# Tuning an antibody Fv against RimM

The target is a ribosome maturation factor RimM PRC barrel domain-containing protein from unclassified Lachnospiraceae.

Target sequence: MIGMHVFTEDGTEFGTLRDVLETGANDVYIIDTTDGKEVLVPAIKQCILNVDIEEQKMTIHLLEGLV

Starting Fv, with heavy (HC) and light (LC) chains each numbered sequentially: VH: EVQLVESGGGLVRPGRSLRLSCTVSGFDFSSYDISWVRQAPGKGLEWISFIRRKRNGGTKEYAASVKGRFTISRDDSKNIAYLQMNSLKTEDTAVYYCTRQLSAIYYGRNIYFIDVWGQGTTVTVSS VL: DIQMTQSPSSLSASVGDRVTITCRTSQDISRSLAWYQQKPGKAPKLLIFDADILLTGVPSRFSGSGSGTVFTLTISSLQPEDFAAYYCQQEAELPLTFGQGTRLEIK

All structures and binding effects here are predicted by computation, not measured at the bench.

## 1. LC L55M

As a result of LC L55M, predicted affinity is neither gained nor lost. Both side chains only graze target E22, T23 and G24 from CDR-L2, so one hydrophobic residue presumably serves as well as the other. The starting design remains the reference.

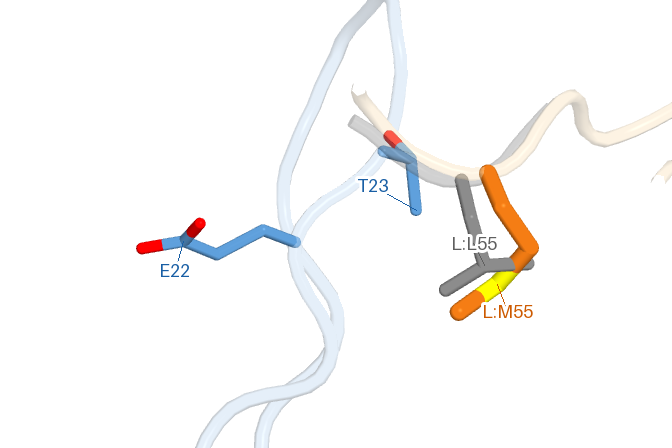
LC L55M beside target E22 and T23, with the old side chain gray, the new one orange and target residues blue. In every panel, a dashed line is a polar contact in that particular model; the text follows the consensus of the predictions, so the two can differ.

## 2. HC D33H

Swapped into the reference, HC D33H boosts predicted binding. The aspartate in CDR-H1 sits close to target E38, one negative charge against another. Histidine instead hydrogen-bonds to E38 and rests against it, so the gain probably comes from turning repulsion into attraction. This mutant becomes the reference.

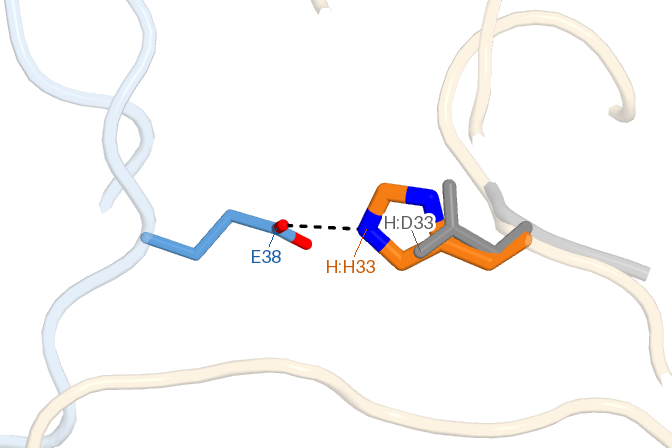
HC D33H with target E38.

## 3. HC Y107W, LC L54A, LC T56L

With HC Y107W, LC L54A and LC T56L, computed affinity increases over the reference. In CDR-H3, the tyrosine lies against target P42, whereas the larger tryptophan covers L63 and L66 and makes a main-chain hydrogen bond with L66. LC A54 and L56 keep their main-chain bonds to target G24 and E22, though the threonine's bond to the T23 backbone goes.

Burying the target's leucines could explain the gain, but no replacement is isolated here. All three carry forward.

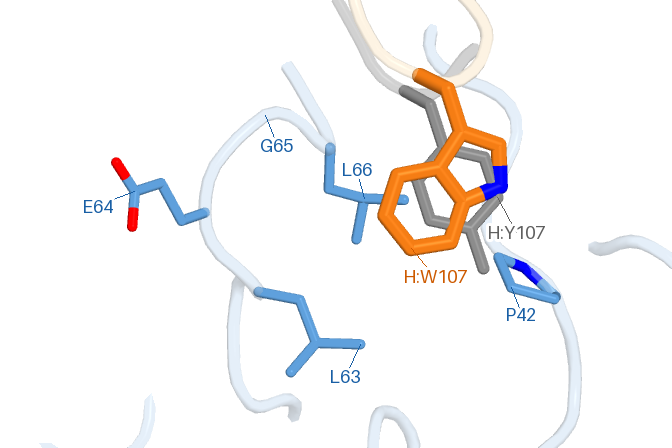
HC Y107W with target P42, L63 and L66.

## 4. HC W107L, HC I111L, LC L55Q

As a result of HC W107L, HC I111L and LC L55Q, predicted affinity is lost. HC L107 only brushes target L63, giving up tryptophan's packing and its main-chain bond with L66. HC 111 and LC 55 stay peripheral, which makes the missing ring the likeliest cause, although HC F113 also leaves target L21. The reference stands.

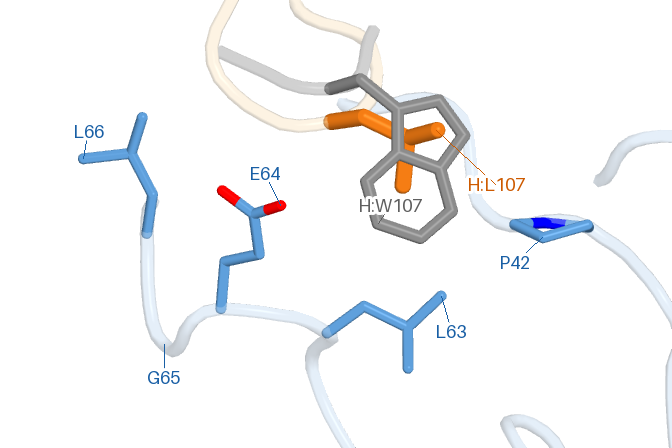
HC W107L with target P42, L63 and L66.

## 5. HC Y106F, HC W107Y, LC L55M

Introducing HC Y106F, HC W107Y and LC L55M does not appreciably alter modelled binding. HC F106 meets target L40 as tyrosine does, and LC M55 stays marginal. HC Y107 lacks the main-chain bond but spans target P42 and L66, suggesting that a smaller aromatic ring can suffice. None is kept.

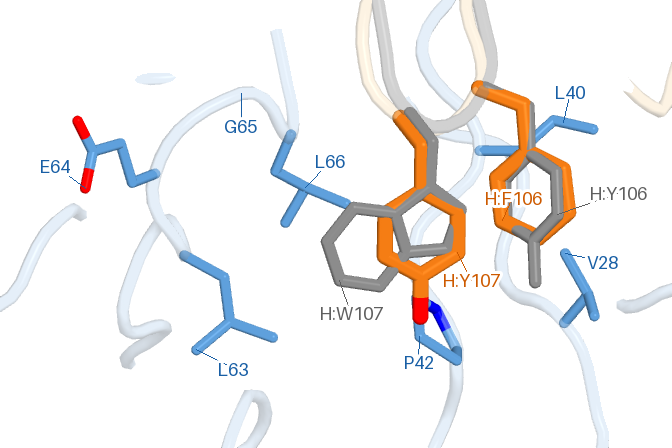
HC W107Y and Y106F with target L40, P42, L63 and L66.

## 6. HC I34M

With HC I34M, predicted affinity roughly matches the reference. Although next to HC H33, neither isoleucine nor methionine makes lasting contact with the target. Isoleucine stays.

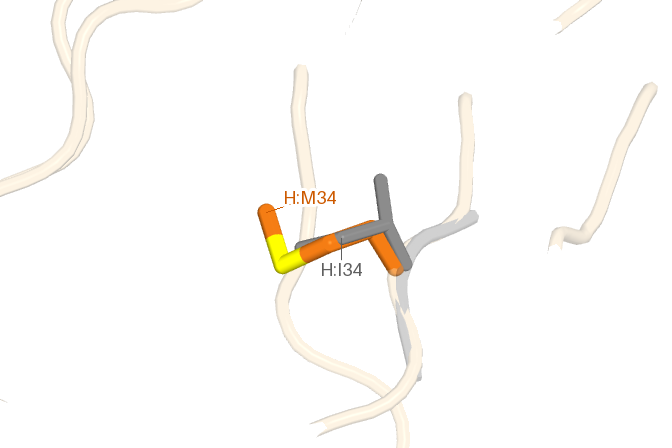
HC I34M, with no target residue near enough to draw.

## 7. HC R55L, HC G108F, LC L56W

As a result of HC R55L, HC G108F and LC L56W, computed affinity drops. In CDR-H2, leucine cannot reproduce arginine's hydrogen bonds to the backbone of target T33 and T34. HC F108 reaches target L63 and E64, but glycine's main-chain bond with G65 disappears, as does the one between HC W107 and target L66. The loop may need glycine's flexibility to lie this close.

LC W56 preserves the contacts with target E22 and T23, so suspicion falls on the HC pair. The mutant is set aside.

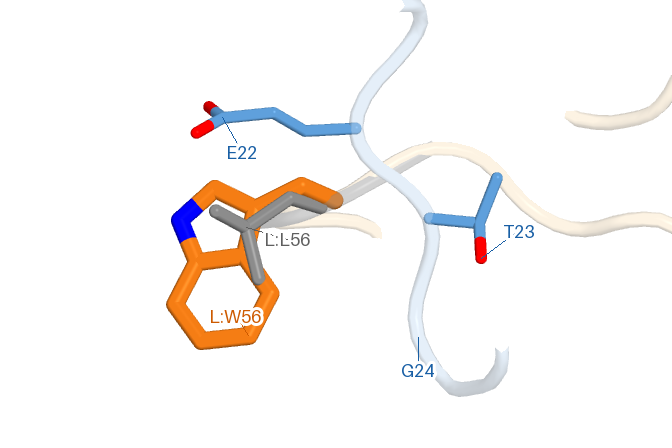
LC L56W with target E22, T23 and G24.

## 8. HC Y106F, HC W107Y, LC D52S

Placed in the reference, HC Y106F, HC W107Y and LC D52S leave predicted binding about the same. The rings again meet target L40, P42 and L66, while LC 52 has no persistent contact as aspartate or serine. This second result with tyrosine cautions against crediting tryptophan alone for mutant 3. The reference is unchanged.

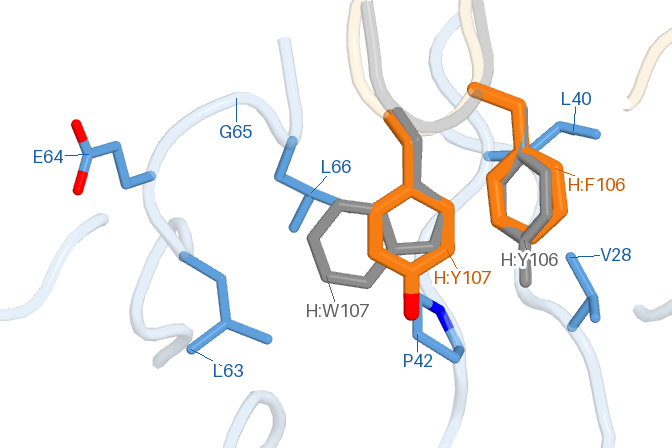
HC W107Y and Y106F with target L40, P42 and L66.

## 9. HC S31R, HC L102Y, LC L55Y

With HC S31R, HC L102Y and LC L55Y, modelled affinity falls far below the reference. HC R31 keeps the backbone bond to target R18, leans against that residue and adds a salt bridge to target D32. But HC Y102 touches only I30 of the target's L21/I30 pair, and HC R100 loses its salt bridge to target D19. LC Y55 makes only glancing contact.

Tyrosine may be too bulky for HC 102, though the blame cannot be apportioned. All three are dropped.

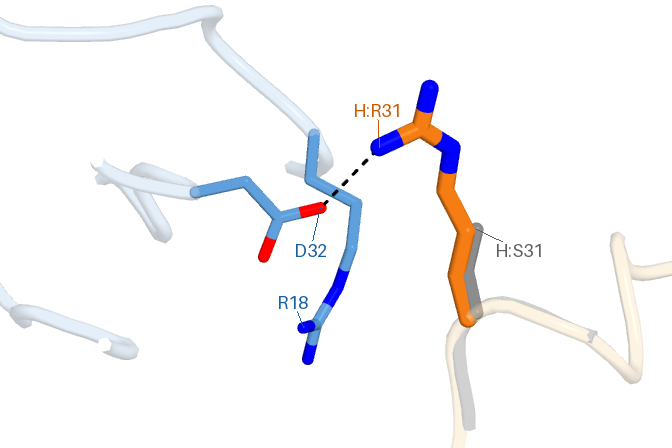
HC S31R with target R18 and D32.

## 10. LC L56T

As a result of LC L56T, predicted affinity is essentially unchanged. Threonine restores the hydrogen bond to the target T23 backbone and otherwise meets E22 and T23 as leucine does. This reversion suggests that LC T56L contributes little to mutant 3. Leucine stays.

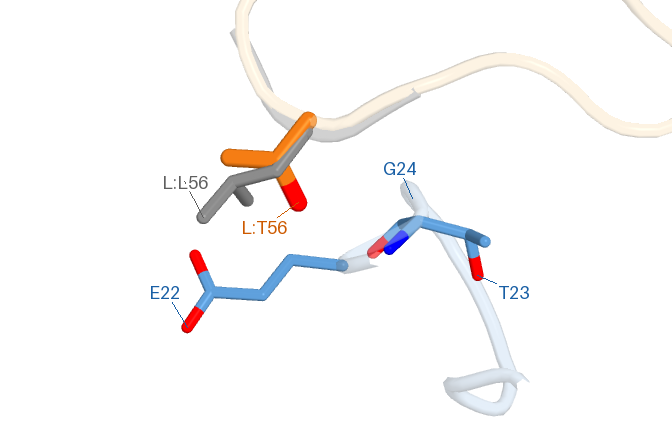
LC L56T with target E22, T23 and G24.

## 11. HC A104V, HC Y106F, HC W107F

Swapping in HC A104V, Y106F and W107F has little effect on computed binding. Valine fits against target E38 and L40 as alanine does, and HC F106 touches both L40 and P42. HC F107 contacts target P42 and L66 and retains the main-chain bond, so even a plain phenyl ring appears adequate. The reference holds.

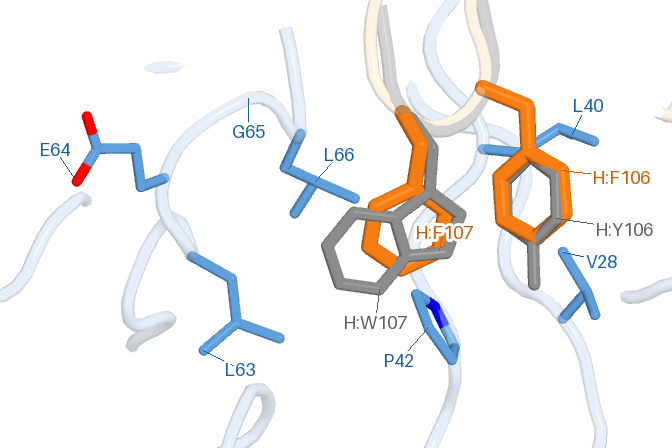
HC W107F and Y106F with target L40, P42 and L66.

## 12. HC S103A, LC F49R, LC L56H

With HC S103A, LC F49R and LC L56H, predicted affinity decreases from the reference. The framework phenylalanine at LC 49 covers target L21 and V28, which arginine scarcely reaches, and HC L102 also loses hold of target L21 and I30. HC 103 still only skims target E38, and LC H56 keeps leucine's contacts. A charge facing a hydrophobic patch is the most plausible problem. None carries forward.

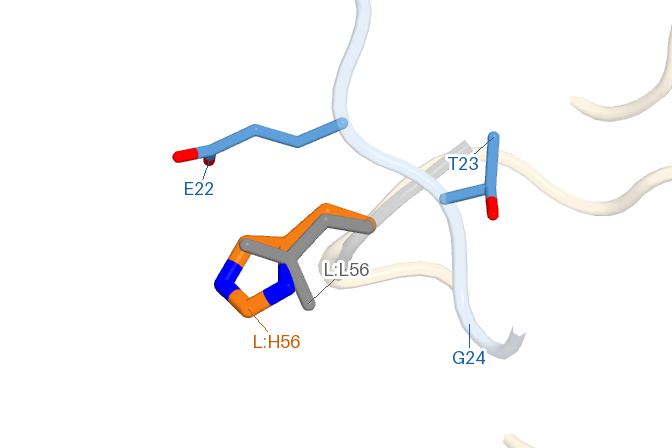
LC L56H with target E22, T23 and G24.

## 13. LC L55I

As a result of LC L55I, modelled affinity neither rises nor falls appreciably. Isoleucine, like leucine, sits at the fringe of target E22 to G24, where different branching seems to matter little. Leucine is retained.

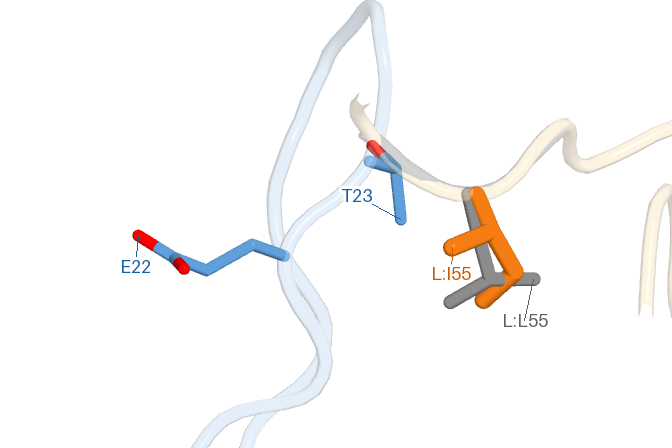
LC L55I with target E22 and T23.

## 14. HC S31L, HC Y106F, LC S32L

Brought into the reference, HC S31L, HC Y106F and LC S32L improve predicted binding. HC L31 keeps the backbone bond to target R18 and adds packing, plausibly along the arginine's aliphatic stretch. HC F106 stays on target L40, and LC 32 has no steady contact before or after.

HC Y106F also appears in three neutral mutants, so HC S31L is the likelier contributor, though it is not tested alone. This mutant becomes the reference.

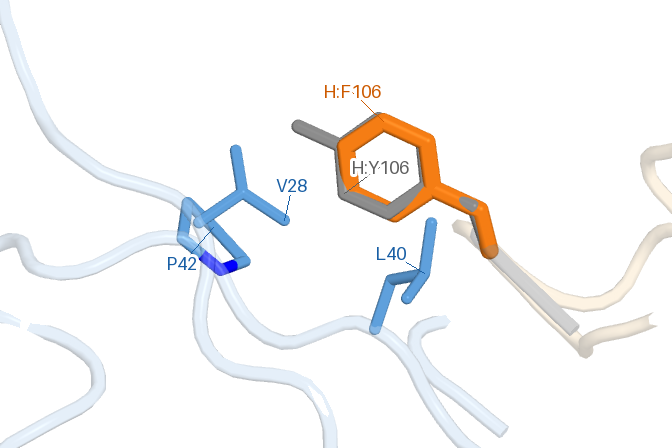
HC Y106F with target V28, L40 and P42.

## 15. HC F106D

With HC F106D, computed affinity stays level with the reference. Aspartate still lies against target L40, so this position apparently needs no ring. HC F113 leaves L40 while HC R53 gains a salt bridge to target E38, and these shifts may offset each other. Phenylalanine stays.

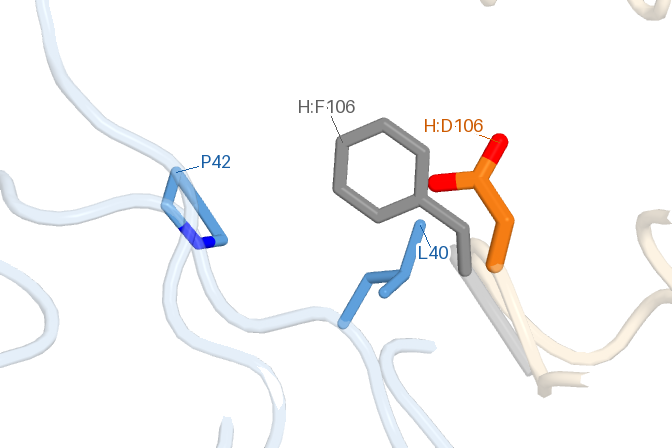
HC F106D with target L40 and P42.

## 16. HC R53K, HC F106L, HC F113W

As a result of HC R53K, F106L and F113W, predicted affinity drops sharply. Lysine keeps the salt bridge to target D32 and adds one to E38, but loses arginine's hydrogen bond to the G36 backbone. Nearby, HC R55 lets go of target T34 and G36, and HC H33 no longer rests against E38. HC L106 still touches target L40, and HC W113 both L21 and L40.

Arginine's broad guanidinium may organize this polar corner, or tryptophan may crowd its neighbors; the contacts do not settle which. The mutant is not kept.

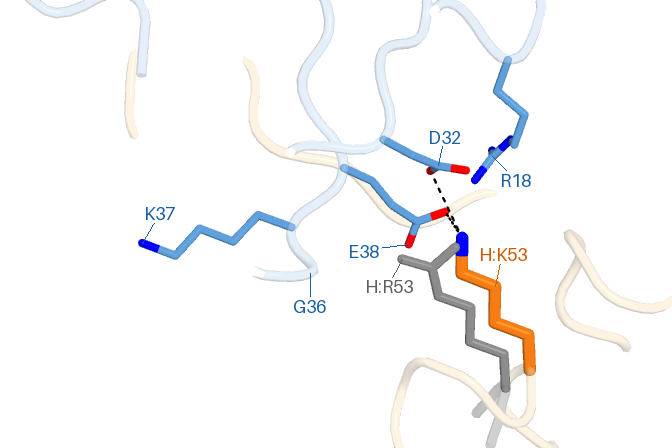
HC R53K with target R18, D32, G36 and E38.

## The resulting design

Mutant 14 is the best overall, with a confidently modelled interface and predicted binding far better than the start. It carries HC S31L, D33H, Y106F and Y107W, and LC S32L, L54A and T56L.

Final sequences: VH: EVQLVESGGGLVRPGRSLRLSCTVSGFDFSLYHISWVRQAPGKGLEWISFIRRKRNGGTKEYAASVKGRFTISRDDSKNIAYLQMNSLKTEDTAVYYCTRQLSAIFWGRNIYFIDVWGQGTTVTVSS VL: DIQMTQSPSSLSASVGDRVTITCRTSQDISRLLAWYQQKPGKAPKLLIFDADIALLGVPSRFSGSGSGTVFTLTISSLQPEDFAAYYCQQEAELPLTFGQGTRLEIK

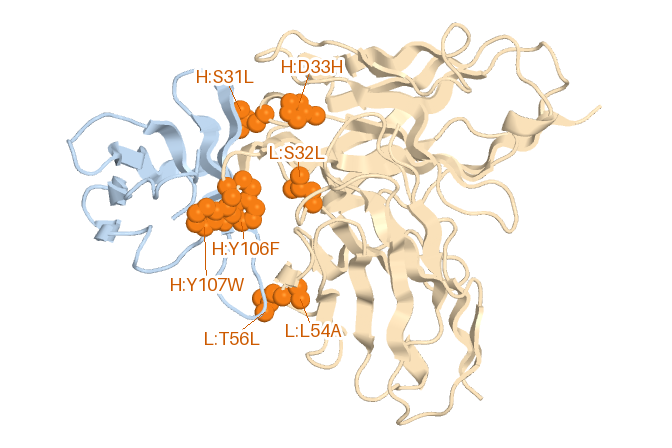
The final complex, with the target pale blue, the binder pale orange and side chains that differ from the start as orange spheres.

## What the target wants

The predictions favor hydrophobic cover for the target's L21, V28, I30 and L40, supplied by HC L102, HC F113 and LC F49. They also favor an aromatic ring at HC 107 against target L66 and P42 or L63. Main-chain hydrogen bonds tie HC I105 to target E38 and L40, HC G108 to G65 and L66, and LC 54 and 56 to G24 and E22.

On the polar side, the models favor histidine over aspartate at HC 33, opposite target E38, the only gain traced to a single replacement. They support keeping HC R53 for target D32 and G36, HC R55 for the T33/T34 backbone and HC R100 for D19, with leucine probably useful at HC 31 against target R18.

HC 106 and LC 55 and 56 tolerate several side chains with little predicted change. Besides an acid at HC 33, the likely things to avoid are leucine at HC 55 or 107, bulkier rings at HC 102, 108 or 113, lysine at HC 53 and a charge at LC 49, though each of these is tested only in combination. An added salt bridge is no guarantee either: both mutants with the steepest predicted losses make one.